# Side-chain edits in a minibinder against an ASCH domain-containing protein

The starting design is a helical minibinder of 68 residues with no reliably predicted position on its target, an ASCH domain-containing protein.

Target sequence: MKINYNGQEIEAYSLIMTKENALDILNGKKSIETRMLSAKYEKMFTDFAQVDENEKFRKAGREQECQPILRTDIEAIHFYSTGAPWTLDVAIDEIGIGEITEEGIKFMHDEFDFHDFDEQLEDFKKNPPEEVPLFYYLHICEIIHHDGLK

Starting binder sequence: NFFNLFMAIDQYEDGELDKVMQIIKKRLKTKKEKKAFYDEMLKNQKDFEHLLGKKLYKEVVAELKKLI

Structure prediction before any mutation:
Amino acid sequence: MKINYNGQEIEAYSLIMTKENALDILNGKKSIETRMLSAKYEKMFTDFAQVDENEKFRKAGREQECQPILRTDIEAIHFYSTGAPWTLDVAIDEIGIGEITEEGIKFMHDEFDFHDFDEQLEDFKKNPPEEVPLFYYLHICEIIHHDGLK
Amino acid sequence: NFFNLFMAIDQYEDGELDKVMQIIKKRLKTKKEKKAFYDEMLKNQKDFEHLLGKKLYKEVVAELKKLI
């Protein structure tokens, strides 16, 4: 989807969001949005050329030359809710992978003041999953445009 | 309110029509409920194209029409 940012059209990915989270972002209370690890979001957020290059490095015994595989060229997100009369367009400066573990949640607290997974962490302590729970996070650095949010 | 259904199908991409339809059929059990969701998909086509992509949107609309 194309949006206007500083007088230029740029591409934005569209991500669904509750109005409540959108208001928290608009009001500066939250700077992080998350998505489950899934085939859809892996395809959206992964630099597959870098994945292929890293595999060549590993096969050549050059693992220390591997580079991060998360895309850095996604500049903007269009937030919406289906059929809702509001929108929120934001700039992002980082895509990362977080862990719902003591250490991973502490990182999210310390770096981003992000607390949305605190209850899930406590639940996982009681019923430990077989694999470390992972999520993508998007760090929001600027509000580009908003409409219909109060 | 369909927001929880939107979040459930948000995780799927092109080639996953069967998984999306399985979720829709599980959560919308009556023809009245399916018709309401179908009408919502038609009314808000652009938002559903953002949610599903254009190809999967068309496929879901077509399959859902068969069930109403």

All structures and binding outcomes here come from computation, and none has been measured. Each candidate carries edits to the binder and is compared with the working design, the best one so far.

## F3R

The first candidate puts arginine in place of binder Phe3, in helix 1, whose contacts are unknown. The result is a predicted loss. The binder's position remains uncertain, so no contact explains the result, and Phe3 stays.

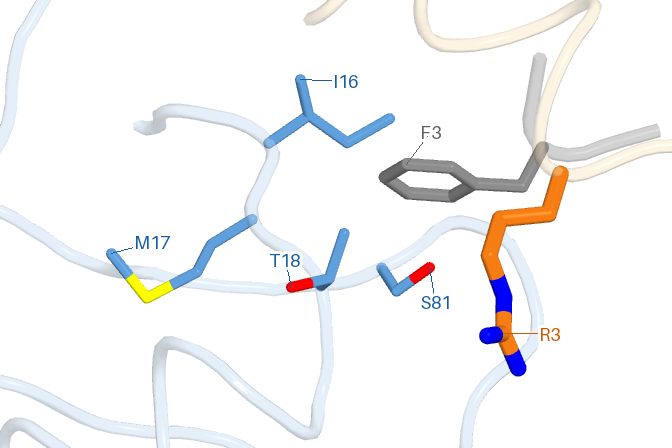
F3R near target Ile16, Met17, Thr18 and Ser81, with the old side chain gray, the new one orange and target residues blue. Dashes in these pictures mark polar contacts in a single prediction; only those that persist from model to model count as bonds in the text.

## Y12Q + D47H

Binder Tyr12, in a loop, becomes glutamine, and Asp47, in helix 4, becomes histidine; neither has established contacts. Together the edits give a predicted loss and are dropped. With the binder still unplaced, the cause is unclear.

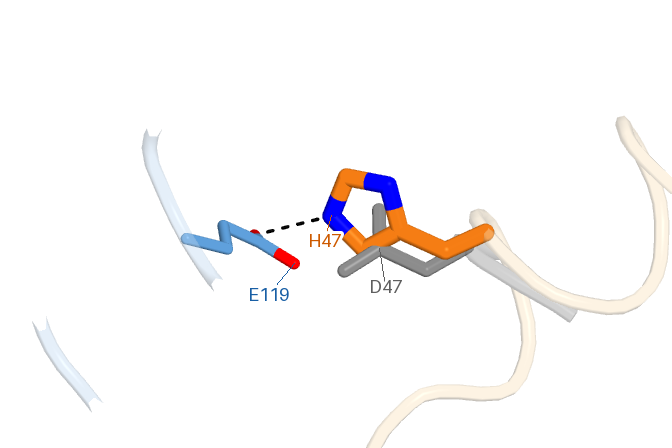
D47H with target Glu119, the old binder laid onto the new pose.

## F6T

Threonine replaces binder Phe6, a helix 1 residue with no known partners. This brings a predicted gain. The binder now settles on the target, with its Thr6 just brushing target Ile16 and Thr82. Contact so light suggests that removing the bulky ring is what helps. F6T enters the working design.

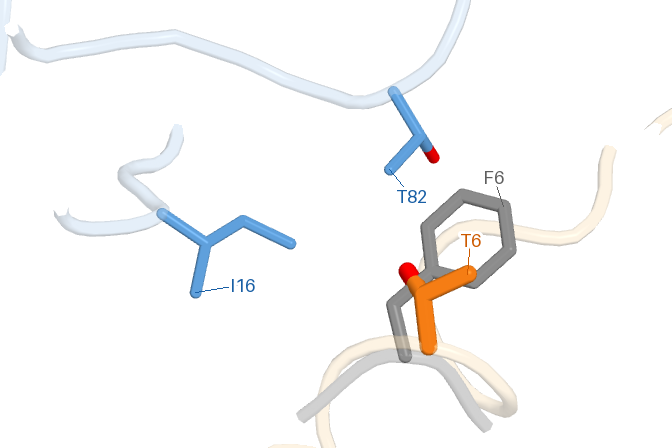
F6T beside target Ile16 and Thr82.

## D47I

Binder Asp47 rests against target Tyr80 and Thr82 and hydrogen-bonds to the backbone of target Gly83. Changing it to isoleucine causes a large predicted loss, and the binder no longer has a dependable position. A hydrocarbon side chain cannot make that hydrogen bond, which may anchor helix 4.

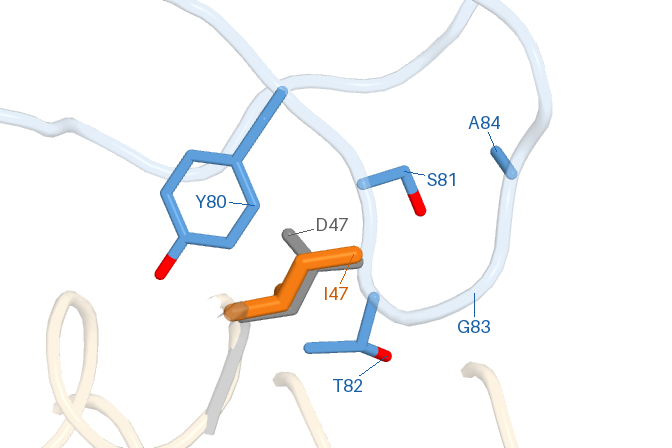
D47I laid onto the earlier design's pose, with target Tyr80 through Ala84.

## E40D + F48R

Binder Glu40, in helix 3, grazes target Thr82 and Gly83, while binder Phe48, in helix 4, leans on that same threonine. They become aspartate and arginine. A large predicted loss follows, leaving the placement uncertain. Trading an aromatic contact for a positive charge may be responsible, but the two edits cannot be separated.

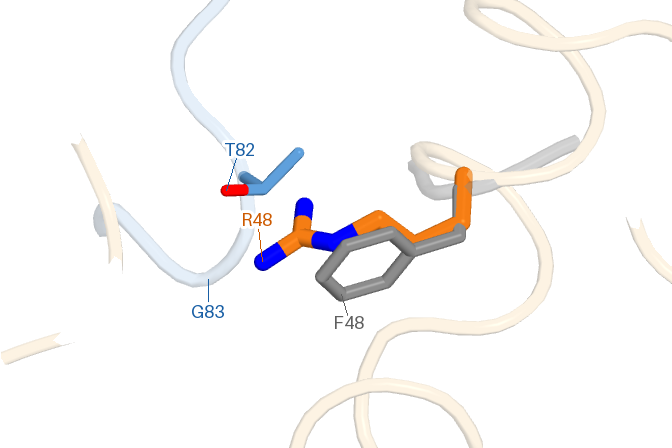
F48R laid onto the earlier design's pose, with target Thr82 and Gly83.

## D47L

Leucine now replaces binder Asp47, the partner of target Tyr80, Thr82 and Gly83. The predicted loss is large, and no new contacts can be assigned. Leucine branches at the same carbon as aspartate, so a similar outline is apparently insufficient without the polar end.

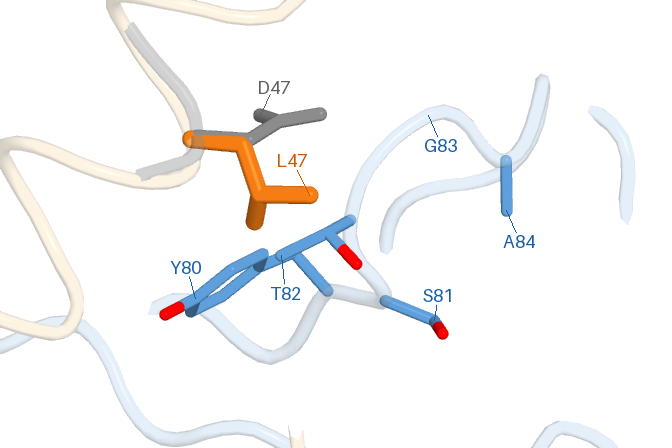
D47L laid onto the earlier design's pose, with target Tyr80 through Ala84.

## D47S

This candidate shortens binder Asp47, which reaches the backbone of target Gly83, to serine. It gives a predicted loss, though a milder one than isoleucine or leucine. The binding position is again unresolved. Serine can hydrogen-bond but may lack the reach or charge needed, and Asp47 is retained.

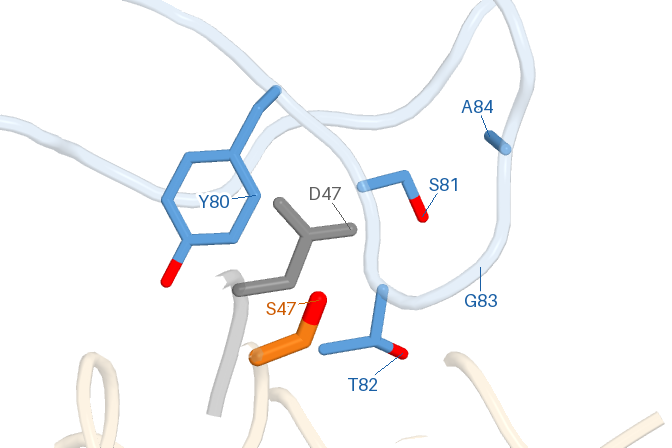
D47S beside target Tyr80 through Ala84.

## D10Q + D47E

Binder Asp10, in helix 1, touches target Ile16, hydrogen-bonds to target Tyr41, and holds target Lys40 through a salt bridge and its own backbone. It becomes glutamine, while binder Asp47, bonded to target Gly83, lengthens to glutamate. The pair produces a large predicted loss, with no trustworthy placement. Either the missing charge at position 10 or the extra length at 47 could be the cause.

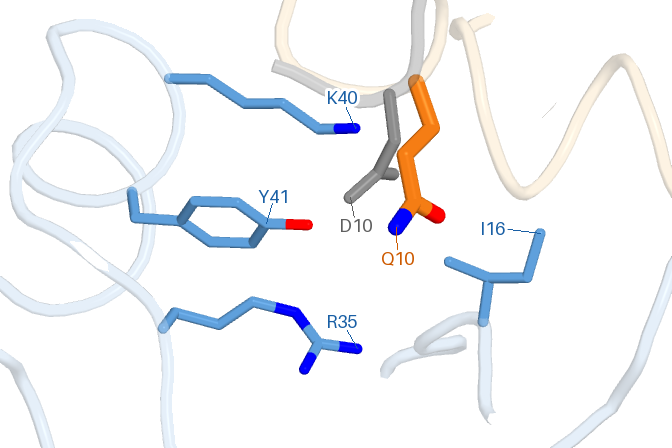
D10Q laid onto the earlier design's pose, with target Ile16, Arg35, Lys40 and Tyr41.

## M7V

Binder Met7, in helix 1, lies against target Ile16 and is changed to valine. The prediction is essentially unchanged. Valine finds no lasting partner, and binder His50 loses touch with target Met1, which suggests that these contacts contribute little. The working design keeps Met7.

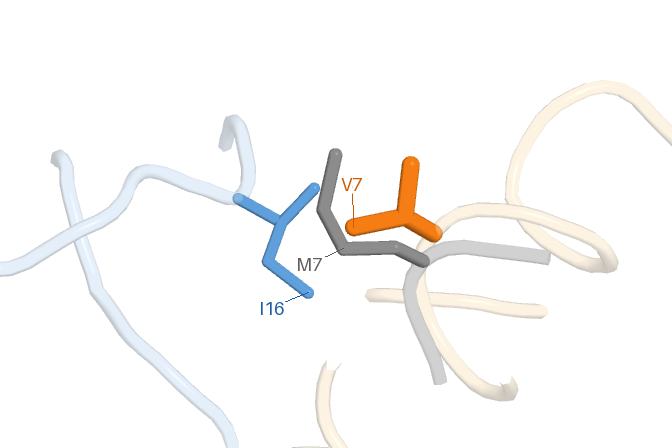
M7V with target Ile16.

## T6S

Serine trims a methyl group from binder Thr6, which only skims target Ile16 and Thr82. The outcome is a predicted gain. The serine hydrogen-bonds to target Thr82, perhaps because its hydroxyl can turn more freely without the methyl. T6S is carried forward.

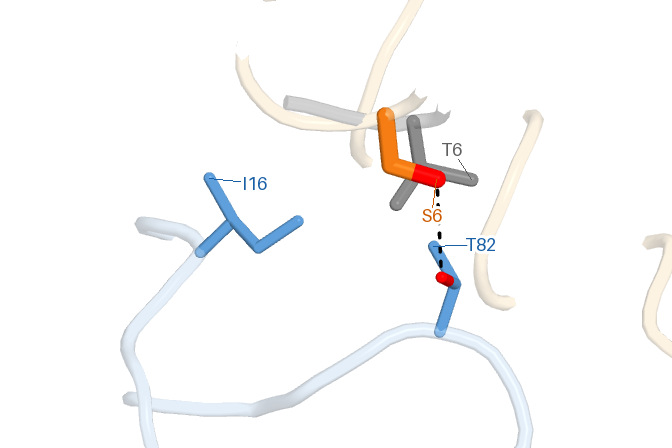
T6S beside target Ile16 and Thr82.

## F3E

Binder Phe3 now lies across target Ile16, Met17, Thr18 and Ser81. Replacing it with glutamate yields a predicted gain. The glutamate keeps contact with target Thr18 and hydrogen-bonds to target Ser81 and the backbone of target Lys19, while binder Ser6 nestles against target Thr82. These polar groups seem to suit a carboxylate better than a ring, and the nearby lysine could explain why arginine fares poorly. F3E joins the working design.

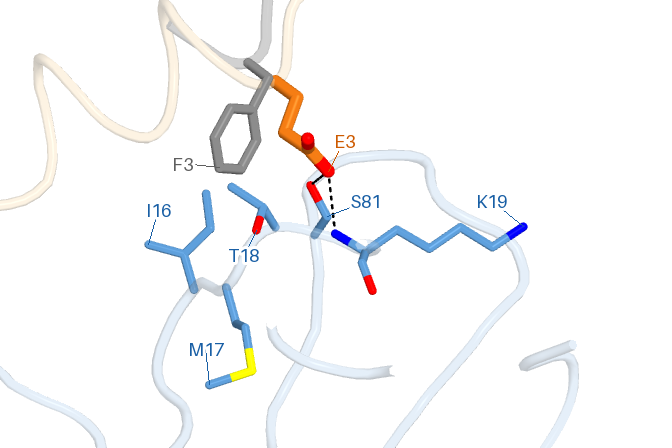
F3E with target Ile16, Met17, Thr18, Lys19 and Ser81.

## F48M

Methionine takes the place of binder Phe48, which presses on target Thr82. This is a predicted loss, although methionine reaches the same residue. Binder Phe2 also comes against that threonine, and binder Glu3 shifts its packing from target Thr18 to Ser81. The rigid ring may seat the binder better than a flexible chain does, and Phe48 stays.

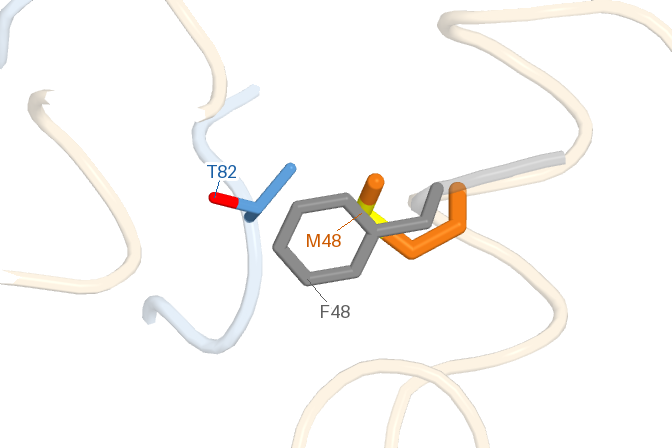
F48M beside target Thr82.

## E13W + E40Y

Binder Glu13, in a loop, meets target Ala39, Lys40 and Lys43, forming a salt bridge with the last. It becomes tryptophan, and binder Glu40, at the fringe of target Thr82 and Gly83, becomes tyrosine. The candidate shows a predicted loss and is set aside.

The tryptophan touches only target Lys40. The tyrosine packs against and hydrogen-bonds to target Thr82, and binder His50 gains target Met1 and Ser14. However, binder Glu3 leaves target Thr18, and the backbone of binder Asp10 releases target Lys40. The lost salt bridge may outweigh the additions, though neither edit is tested alone.

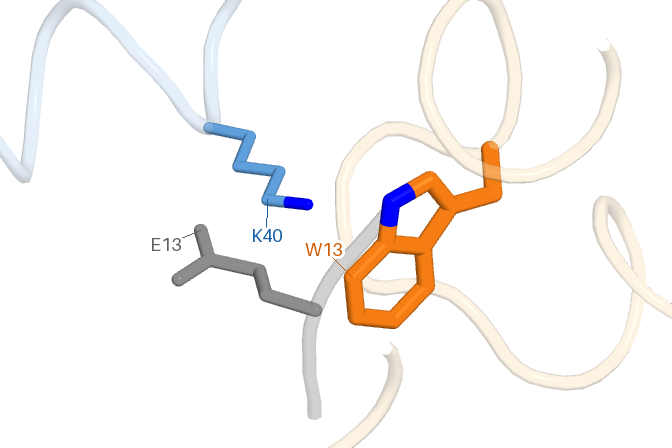
E13W with target Lys40, the old binder laid onto the new pose.

## S6V + L51I

Binder Ser6, which touches and hydrogen-bonds to target Thr82, becomes valine. Binder Leu51, in helix 4, becomes isoleucine; the leucine contacts target Ile16, and its backbone bonds to target Lys40 and Tyr80. A predicted gain results, and both edits are kept.

Both new side chains rest on target Ile16. The backbone of binder Ile51 retains the bond to target Lys40, while target Tyr80 now bonds to binder His50 instead. Binder Asn44 loses contact with target Gly83. Better hydrophobic cover for target Ile16 is a plausible reason, but neither edit can be credited individually.

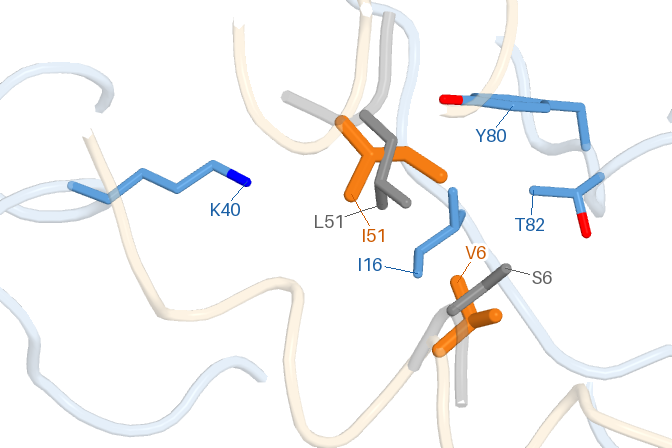
S6V + L51I with target Ile16, Lys40, Tyr80 and Thr82.

## D10K + E13R

Binder Asp10 now forms salt bridges with target Arg35 and Lys40, and binder Glu13 pairs with target Lys43. Lysine and arginine reverse both binder charges. The result is a large predicted loss, and the binder cannot be placed with confidence. Repulsion from this positively charged patch is the likely cause, although each edit's share is unknown.

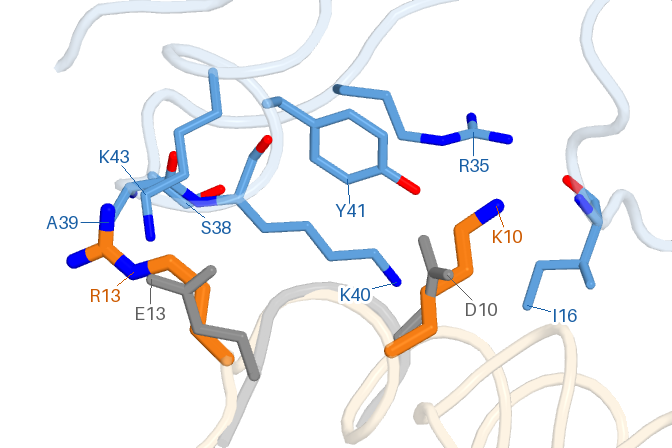
D10K + E13R laid onto the earlier design's pose, with target Ile16, Arg35, Ser38 through Tyr41, and Lys43.

## E3K + Y12R

Lysine replaces binder Glu3, the partner of target Thr18, Lys19 and Ser81, and arginine replaces binder Tyr12, which scarcely reaches target Lys40. The predicted loss is large, with no settled position for the binder. Lysine cannot accept hydrogen bonds as glutamate does, and both edits bring positive charge near target lysines, so either could contribute.

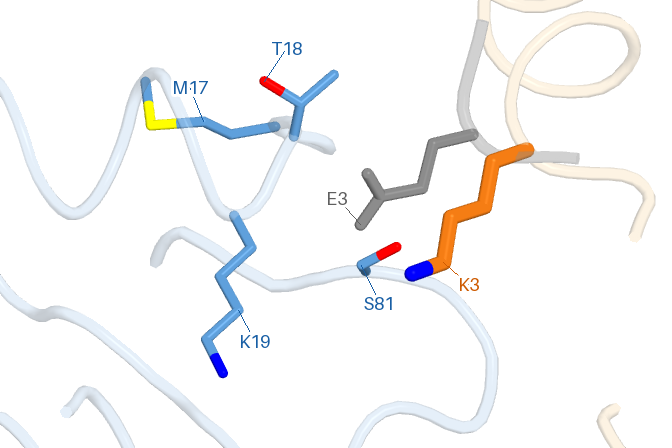
E3K with target Met17, Thr18, Lys19 and Ser81.

## D47I in the updated working design

Binder Asp47, still against target Tyr80 and Thr82 and bonded to target Gly83, is again changed to isoleucine. The edit gives a predicted loss, smaller than before. This time the binder stays seated and isoleucine preserves the packing, but the Gly83 bond disappears, as does the bond from binder His50 to target Tyr80. The edits adopted in between may cushion the damage. Asp47 remains.

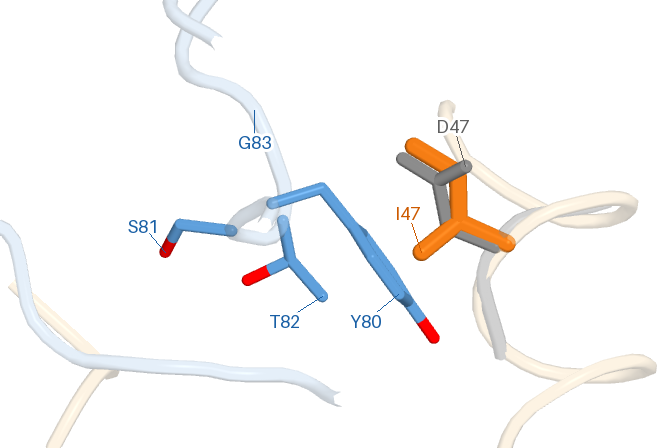
D47I beside target Tyr80 through Gly83.

## I51D

Binder Ile51, whose side chain sits on target Ile16, becomes aspartate. A large predicted loss follows. The aspartate keeps the backbone bond to target Lys40 and adds hydrogen bonds to target Tyr80 and Thr82, but gives up Ile16. Binder Asp10 also loses its salt bridge with target Arg35 and its packing against target Tyr41. The new bonds probably cannot repay the cost of placing a charge beside a hydrophobic surface.

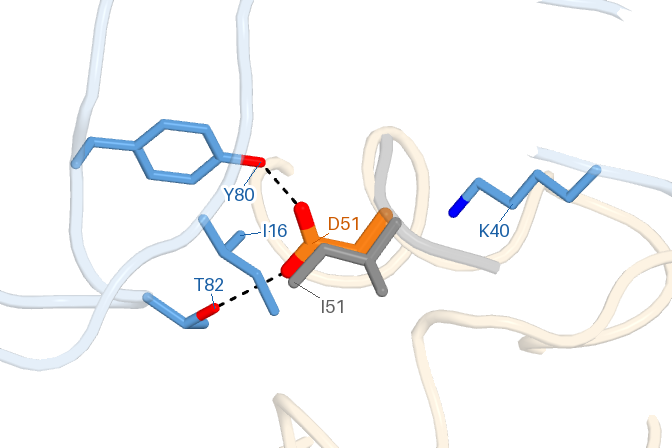
I51D with target Ile16, Lys40, Tyr80 and Thr82.

## E40T

Threonine replaces binder Glu40, which makes only glancing contact with target Thr82. The prediction stays about level. Threonine has no persistent target contact, consistent with a position at the rim of the interface, and the edit is not adopted.

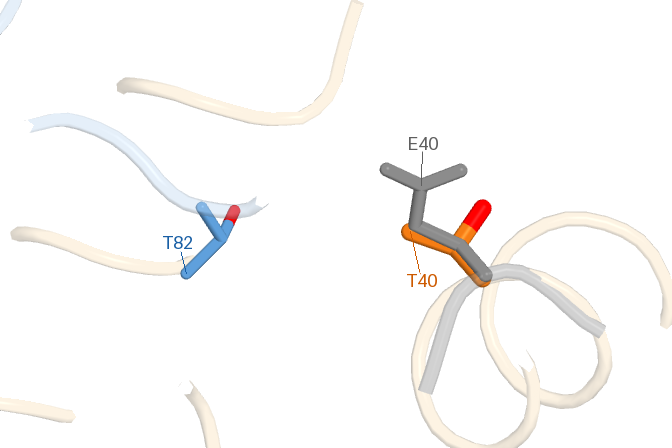
E40T with target Thr82.

## What the target asks of a binder

The best design overall carries F3E + F6V + L51I relative to the start. It shows a large predicted gain and has a confidently modelled interface.

Final binder sequence: NFENLVMAIDQYEDGELDKVMQIIKKRLKTKKEKKAFYDEMLKNQKDFEHILGKKLYKEVVAELKKLI

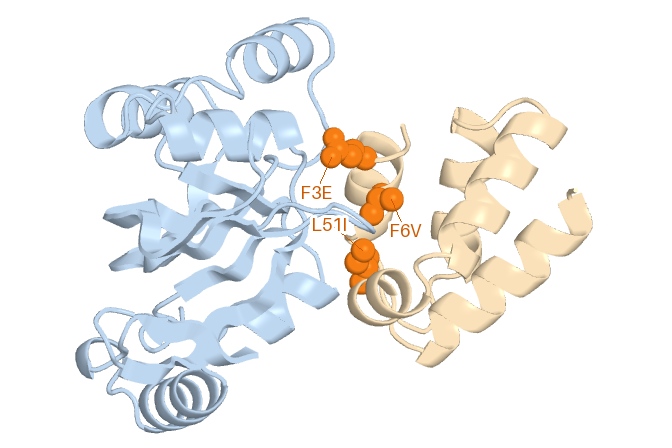
The whole final complex, with the target pale blue, the binder pale orange and the side chains that differ from the start as orange spheres.

The predictions favor a hydrophobic center with acidic side chains around it. Binder Val6, Met7 and Ile51 cover target Ile16. Position 6 does best with a compact side chain and position 51 with a nonpolar one, while position 7 tolerates valine.

Around that center, binder Glu3 hydrogen-bonds to target Ser81 and the target Lys19 backbone. Binder Asp10 and Glu13 complement target Arg35, Lys40 and Lys43, although the evidence for these two comes from paired edits. Along target Tyr80 to Gly83, aspartate is the best residue tried at binder position 47, probably for its bond to the target backbone. Beside it, binder Phe48 supplies an aromatic surface for target Thr82, and binder His50 meets target Ser14 and Tyr80. Binder position 40 appears peripheral.

The predictions argue against positive charge at binder positions 3, 10 and 13, a bulky ring at 6, a hydrocarbon side chain at 47 and a carboxylate at 51. They also caution against adding hydrogen bonds at the expense of the central packing or the existing salt bridges.